The target is the paraneoplastic antigen Ma-like C-terminal domain-containing protein from Dreissena polymorpha.

Target sequence: METRSTITSLDEALEHEDIHHRHKHKRNAERRVLPNPPLMMKPSVPKFSDPTQFRVWKIEIESMIRSEIYQKDILKQCVINAISGESRKVLSTLKATANLENILSTMESNFGDVKSGQSVMEEFYQARQNKDEDITSWGIRIEEMIQRALEKGEIQENKKDELLKTKYWNI

Starting minibinder: MSLEERLRGMSPEELEAEAEAYVRVMRERPSAAIRFLAALHRVYGFSPKELDPMVLNPGNPPAQMKAFRETWRRKREQ

The two are predicted to dock like this:
Amino acid sequence: METRSTITSLDEALEHEDIHHRHKHKRNAERRVLPNPPLMMKPSVPKFSDPTQFRVWKIEIESMIRSEIYQKDILKQCVINAISGESRKVLSTLKATANLENILSTMESNFGDVKSGQSVMEEFYQARQNKDEDITSWGIRIEEMIQRALEKGEIQENKKDELLKTKYWNI
Amino acid sequence: MSLEERLRGMSPEELEAEAEAYVRVMRERPSAAIRFLAALHRVYGFSPKELDPMVLNPGNPPAQMKAFRETWRRKREQ
């Protein structure tokens, strides 16, 4: 796996910690003839359309910012373009002079952690056993949803068995 | 001490007694029972499918324990 960085897939976000030393860009690389590549790379900003994915989306944007390989104005515009659907209403609350930090702060206010907890409960209420899912596997899956809800403060410990019974033991 | 750590230290007889305790409360305390099943999967390698017979008759401990003992016997013989 030498050709593969130790960062593979999503775990890059977790390890990107040290984005710091992502020195700029790809280093100067070897553009075909140029001695030093300009910082003209166009960022590929992931589309934001599902509010429950805000945390992951924000981490990717922050990683791009810290890498310093993108021109700020270009990155900002790409981020604005990536916000889609009804979430675009957030843009109407920003000043024309807003910078990328202002945009992210406004997004955090509208889509931050509170909605993540609500999303966990919505997932629980909508969950159904899949057609090829073993009964034991289904039980483990709904128990994990219950534990996530407990950790986010959406339910109390003394209510978890009652809630689980509504899904698992249909009696 | 975690449930998984406790399970690793149990003799076969102790594990059977532990399973019976969870089987008898499975209907009233499904969260604890399901976590026990998940621990059986992780510690002893029972697949979810192997554990299903134990779950299919909640509230019938004799049938559930018969299923568990058969599954455990096969697992030990592997």
């Amino acid at each position: 796996m030498e050709t593969r960085s130790t960062i593979t897939s999503l775990d890059e976000a977790l390890e990107h910690e040290d984005i710091h030393h992502r020195h700029k860009h790809k280093r100067n690389a070897e553009r075909r003839v140029l001695p030093n590549p300009p910082l003209m790379m166009k960022p590929s900003v992931p589309k934001f359309s599902d509010p429950t994915q805000f945390r992951v989306w924000k981490i990717e944007i922050e990683s791009m910012i810290r890498s310093e390989i993108y021109q700020k104005d270009i990155l900002k515009q790409c981020v604005i373009n990536a916000i889609s659907g009804e979430s675009r209403k957030v843009l109407s609350t920003l000043k024309a002079t807003a910078n990328l930090e202002n945009i992210l702060s406004t997004m955090e206010s509208n889509f931050g952690d509170v909605k993540s907890g609500q999303s966990v409960m919505e997932e629980f209420y909508q969950a159904r056993q899949n057609k090829d899912e073993d009964i034991t596997s289904w039980g483990i899956r709904i128990e994990e949803m219950i534990q996530r809800a407990l950790e986010k403060g959406e339910i109390q410990e003394n209510k978890k068995d009652e809630l689980l019974k509504t899904k698992y033991w249909n009696i | 001490m975690s449930l998984e750590e406790r399970l690793r230290g149990m003799s076969p007889e102790e594990l059977e007694a532990e399973a019976e305790a969870y089987v008898r409360v499975m209907r009233e305390r499904p969260s604890a029972a399901i976590r026990f099943l998940a621990a059986l999967h992780r510690v002893y390698g029972f697949s979810p499918k192997e554990l299903d017979p134990m779950v299919l008759n909640p509230g019938n401990p004799p049938a559930q324990m018969k299923a568990f003992r058969e599954t455990w016997r096969r697992k030990r013989e592997q």

All structures and binding effects described here come from computed models of the complex, not from measurements.

The first variant gives the binder arginine in place of Tyr44, in helix 3, and aspartate in place of Asn60, in a loop. Neither original residue has a consistent contact with the target. Predicted binding is stronger, and both mutations are carried forward. The new side chains also lack lasting contacts, but the binder shifts, and its Arg35 gains a hydrogen bond to the target's Gln147. The benefit may be indirect, and it cannot be assigned to either mutation alone.

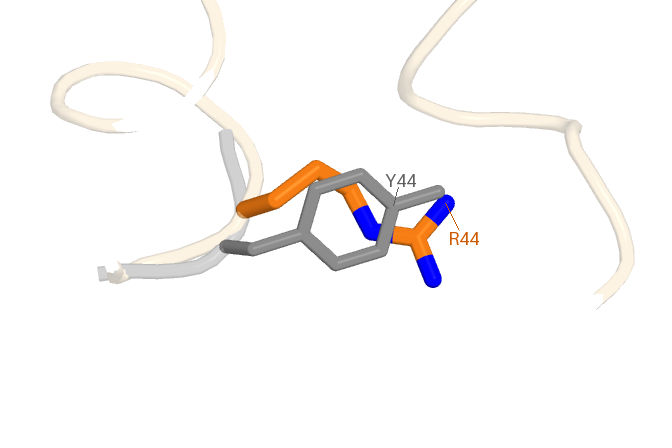
Arginine in place of Tyr44, with the old side chain gray and the new one orange; target residues, blue in close-ups, are too distant to appear here. Each close-up shows one of several predicted models, with close polar atoms joined by dashes; only those that persist from model to model count as bonds in the text.

Next come glutamate in place of Ala32, which grazes the target's Asp161 from helix 3, and alanine in place of Val55, which rests against the target's Ile135, Tyr168 and Trp169 from helix 4. This variant scores far below the best design so far and yields no reliable model of the complex. Alanine probably leaves a hydrophobic patch underfilled, while glutamate may repel Asp161.

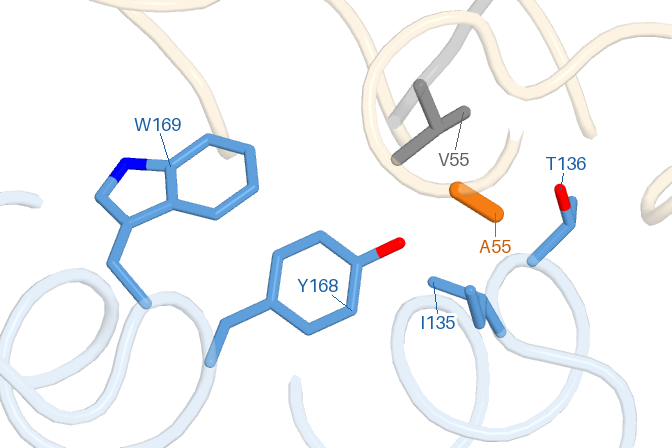
Alanine in place of Val55, with the target's Ile135, Thr136, Tyr168 and Trp169.

Isoleucine in place of Arg6 is paired with asparagine in place of Pro30. Arg6, in helix 1, has no regular target partner, whereas Pro30, in helix 3, nestles among the target's Asp161, Leu164, Lys165 and Trp169. Computed binding goes down sharply, and the binder's placement becomes uncertain. A polar, more flexible asparagine is plausibly a poor substitute for proline's compact nonpolar ring, though the helix 1 mutation could contribute.

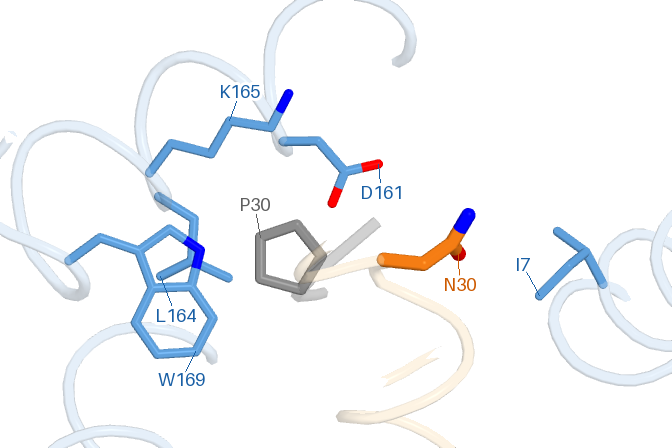
Asparagine in place of Pro30, near the target's Asp161, Leu164, Lys165 and Trp169.

Another variant has alanine in place of Glu18, a helix 2 residue outside the interface, and serine in place of Lys49, which brushes the target's Asp134 from helix 4. Predicted affinity decreases greatly. Ser49 makes a backbone hydrogen bond with Asp134, but the binder moves and its Leu37 loses contact with the target's Thr136. That lost packing, or the removal of a positive charge near Asp134, may outweigh the new bond.

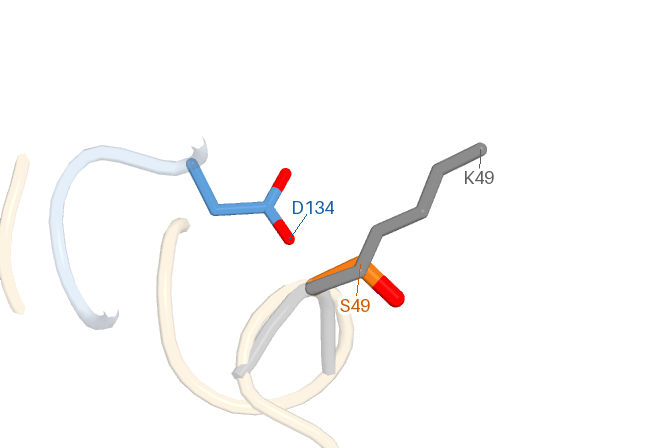
Serine in place of Lys49, beside the target's Asp134.

In helix 3, valine in place of Pro30 comes with methionine in place of Ala32. The proline meets the target's Asp161, Leu164, Lys165 and Trp169, and the alanine only just reaches Asp161. The variant is predicted to bind much more weakly, with no well-defined bound arrangement. Both a polar and a nonpolar replacement for Pro30 have now fared poorly, which suggests that the ring's shape or rigidity matters, although neither was tested alone.

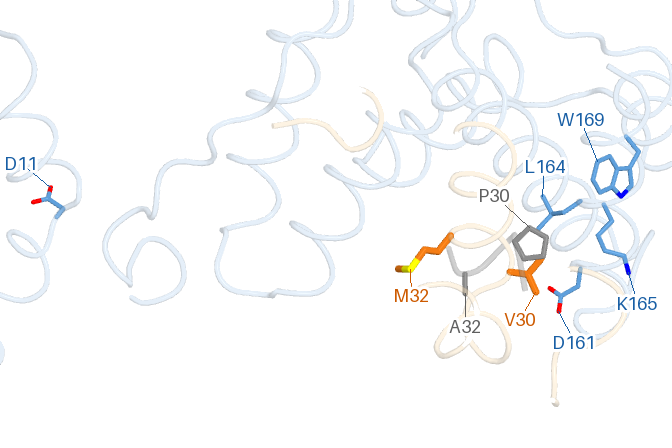
Valine in place of Pro30 and methionine in place of Ala32, with the target's Asp161, Leu164, Lys165 and Trp169.

The next pair is leucine in place of Met26, which leans on the target's Trp169 from helix 2, and isoleucine in place of Leu56, which touches the target's Ile135 from helix 4. Predicted binding is far weaker, and the model cannot place the binder with confidence. Both mutations preserve hydrophobic character, so shape is the likelier problem. Leucine may not follow the tryptophan ring as flexible methionine can, and isoleucine branches close to the backbone, which suits a helix less well.

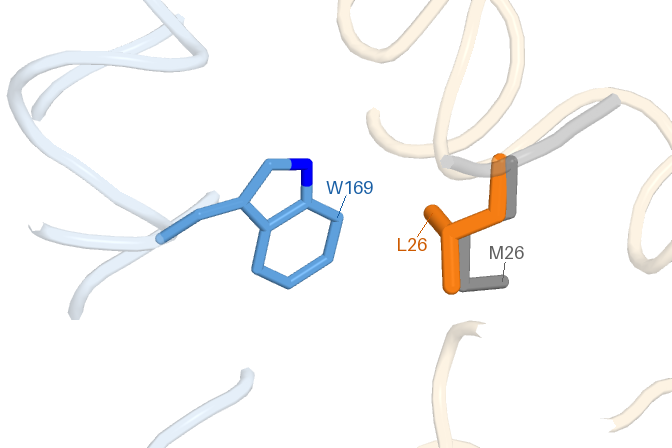
Leucine in place of Met26, next to the target's Trp169.

Tryptophan in place of Ser2 is tried with histidine in place of Lys49. Ser2, at the binder's N-terminal end, has no stable target contact, and Lys49 lightly touches the target's Asp134. The result scores far below the best design so far. Trp2 finds no partner, while His49 forms a backbone hydrogen bond with Asp134. These contacts do not explain so large a drop, though histidine, being mostly neutral, gives up lysine's charge much as serine does.

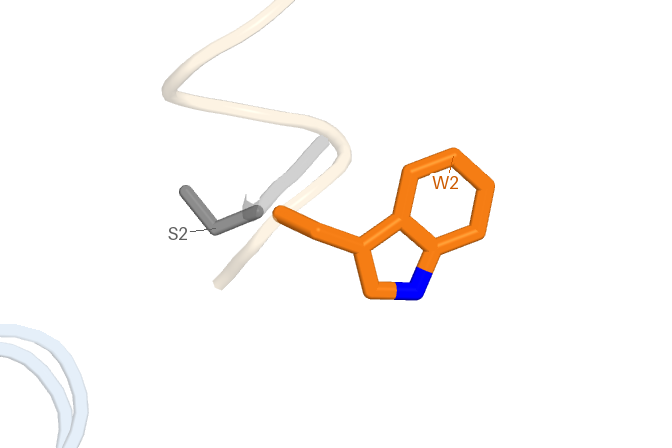
Tryptophan in place of Ser2, with no target residue near enough to show.

The following variant carries isoleucine in place of Val25, off the interface in helix 2, and glutamate in place of Leu37, which sits against the target's Thr136 in helix 3. There is a large decrease in predicted affinity, and no dependable complex emerges. A likely cause is that glutamate puts a charge where leucine supplies nonpolar packing, since stripping water from a carboxylate is costly.

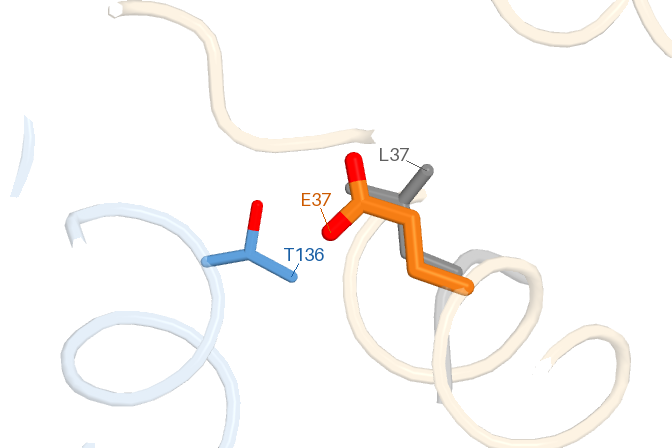
Glutamate in place of Leu37, with the target's Thr136.

Histidine in place of Glu28 is combined with glutamate in place of Leu51. Glu28, in helix 2, forms a salt bridge with the target's Lys165, and Leu51, in helix 4, presses against the target's Thr136. Computed binding goes down steeply, leaving the binder's position unresolved. Either mutation could be responsible, as one removes the negative partner of Lys165 and the other again swaps a leucine beside Thr136 for an acid.

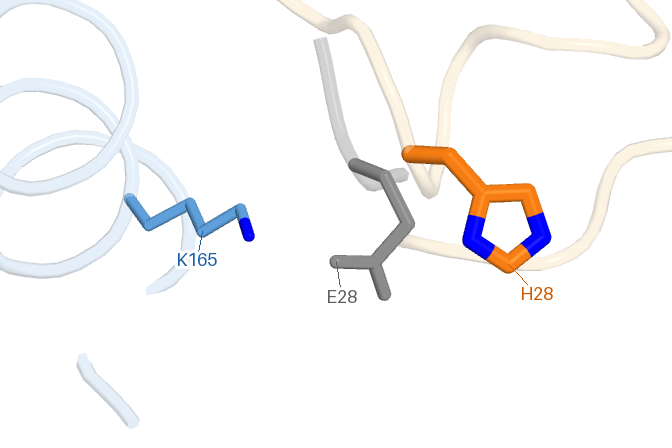
Histidine in place of Glu28, with the target's Lys165.

Then come lysine in place of Met1, which has no persistent target contact, and lysine in place of Ala38, which meets the target's Ile140 from helix 3. This design is predicted to bind far more weakly. Lys38 still touches Ile140 and adds a salt bridge to the target's Glu143. The binder shifts, however: its Ser31 trades a hydrogen bond to Glu143 for one to the target's Asp161, and its Arg35 loses both a salt bridge to Glu143 and the hydrogen bond to Gln147. The new charge pair seems to come at the expense of an existing polar network.

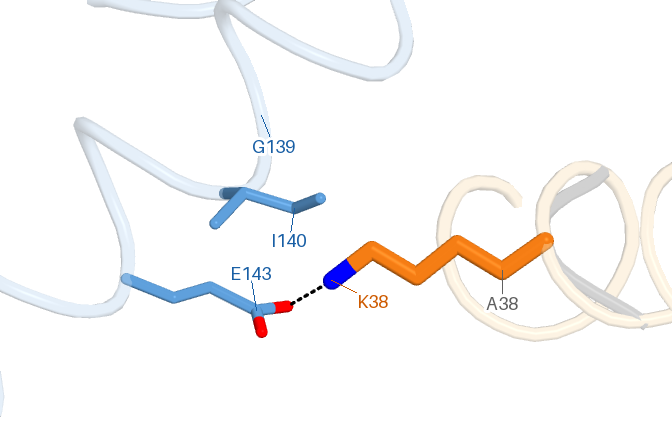
Lysine in place of Ala38, with the target's Gly139, Ile140 and Glu143.

Histidine in place of Glu5 is paired with tryptophan in place of Arg27. Glu5, in helix 1, lies outside the interface, and Arg27, in helix 2, has a backbone hydrogen bond with the target's Trp169. Predicted affinity increases, so this becomes the best design so far and the base for further mutations. Trp27 keeps the hydrogen bond and also lies against the target's Trp169 and Ile171, although the binder's Arg35 loses its salt bridge to Glu143. The broad aromatic ring plausibly helps by covering more nonpolar surface. His5 makes no steady contact, but its share cannot be separated out.

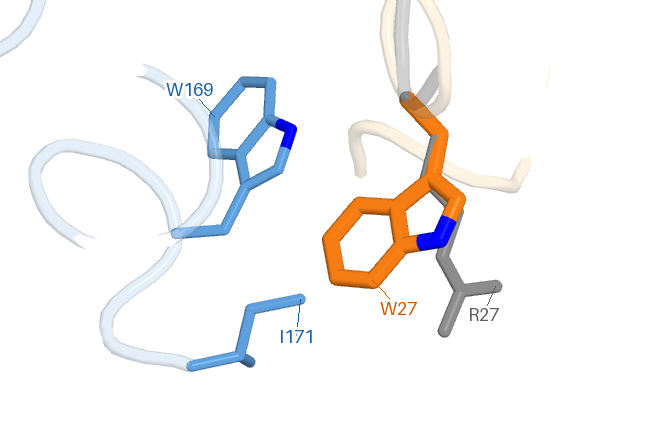
Tryptophan in place of Arg27, with the target's Trp169 and Ile171.

The next variant puts methionine in place of Trp27, which contacts the target's Trp169 and Ile171, and phenylalanine in place of Val55, which contacts the target's Ile135, Tyr168 and Trp169. Predicted binding is much weaker, and the modelled complex is too uncertain to read. Methionine may cover less surface than tryptophan, and phenylalanine may crowd the space valine fills. Together with the earlier alanine variant, this hints at a narrow size preference at position 55.

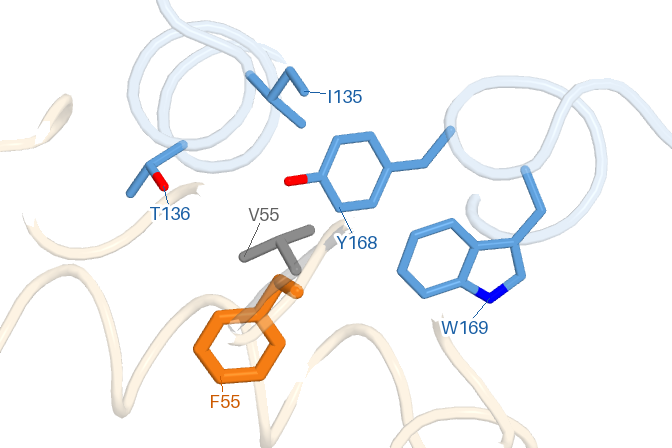
Phenylalanine in place of Val55, with the target's Ile135, Thr136, Tyr168 and Trp169.

Two neighbors in helix 4 change together, with valine in place of Leu51 and asparagine in place of Asp52. Leu51 touches the target's Thr136. Asp52 lies against the target's Asp134 and Ile135, and hydrogen bonds to the backbone of Ile135 and Thr136 and to the Thr136 side chain. The variant scores far below the best design so far, without a trustworthy placement. Asparagine removes a like charge next to Asp134, but it probably accepts those hydrogen bonds less strongly than aspartate. The shorter valine may also fall short of Thr136.

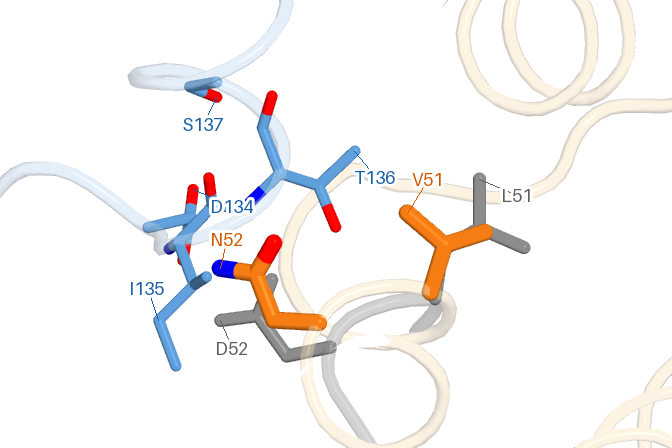
Asparagine in place of Asp52 and valine in place of Leu51, with the target's Asp134, Ile135, Thr136 and Ser137.

Leucine in place of Ala38, which touches the target's Ile140, is tried with valine in place of Pro58, a loop residue resting on the target's Trp169. Computed binding goes down by a wide margin. Both new residues keep those partners, but the binder's Pro48 loses contact with the target's Ser137, and its Asp52 loses the hydrogen bond to the Ile135 backbone. As with lysine, extra bulk at position 38 may disturb the fit nearby, or the loop may loosen without its proline.

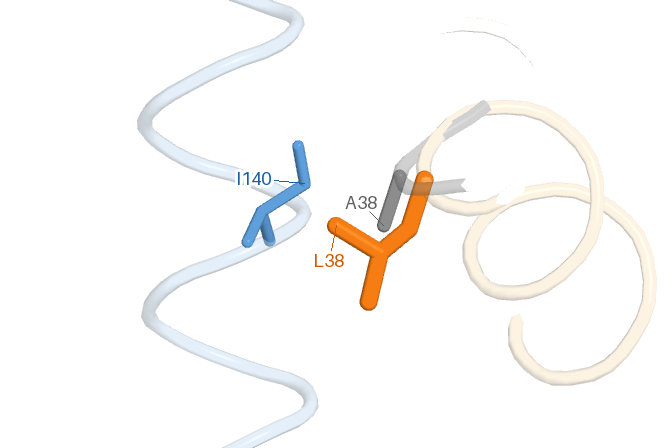
Leucine in place of Ala38, beside the target's Ile140.

Glutamate in place of Lys49, which skims the target's Asp134, comes with isoleucine in place of Thr71, a helix 5 residue with no regular target contact. Predicted affinity decreases sharply, and the binder has no clear position on the target. Repulsion from Asp134 is a reasonable guess. All three replacements for Lys49 give up its positive charge, though each is accompanied by a second mutation.

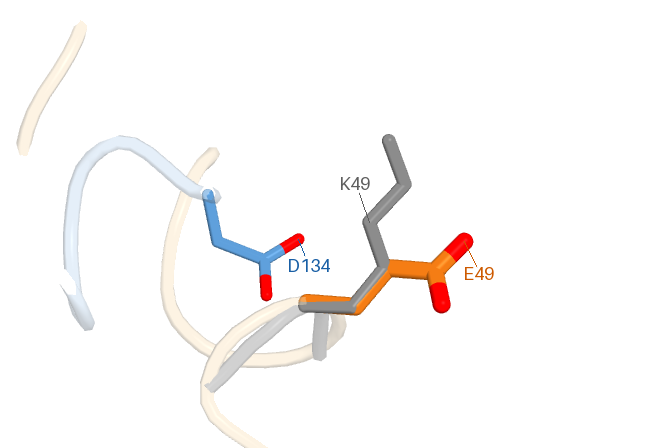
Glutamate in place of Lys49, with the target's Asp134.

The best design overall has histidine in place of Glu5, tryptophan in place of Arg27, arginine in place of Tyr44 and aspartate in place of Asn60. It is predicted to bind far more tightly than the starting minibinder, with a confidently modelled interface.

Final sequence: MSLEHRLRGMSPEELEAEAEAYVRVMWERPSAAIRFLAALHRVRGFSPKELDPMVLNPGDPPAQMKAFRETWRRKREQ

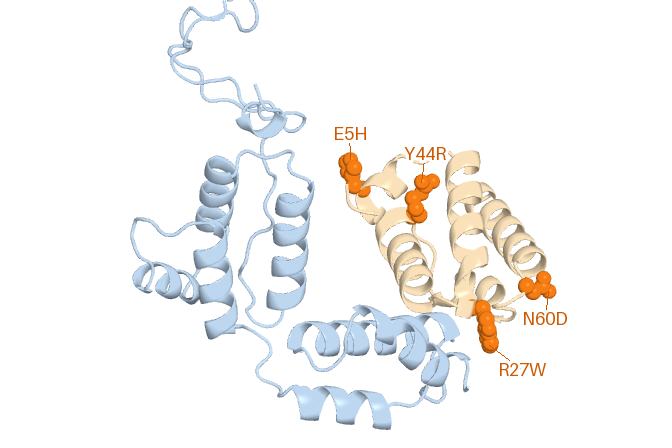
The whole final complex, with the target pale blue, the binder pale orange and the side chains that differ from the start as orange spheres.

The predictions favor a binder that surrounds the target's Trp169 with closely fitting nonpolar side chains: Met26, a large aromatic at 27, prolines at 30 and 58, and a medium-sized Val55. Along helix 3, Ile34 and a small Ala38 cover the target's Ile140, while Ser31 hydrogen bonds to the target's Glu143. Around the target's Thr136, they favor packing from Leu37, Pro48 and Leu51, with Asp52 accepting hydrogen bonds. Complementary charges appear useful too, with the binder's Glu28 by the target's Lys165 and its Lys49 near the target's Asp134.

Because the mutations come in pairs, each single preference is an inference. Taken together, the predictions argue against acids at binder positions 37, 49 and 51, bulk at 38, resizing Val55, and replacing Pro30 or Asp52. They favor extending the nonpolar contact around Trp169 while keeping the existing packing largely intact.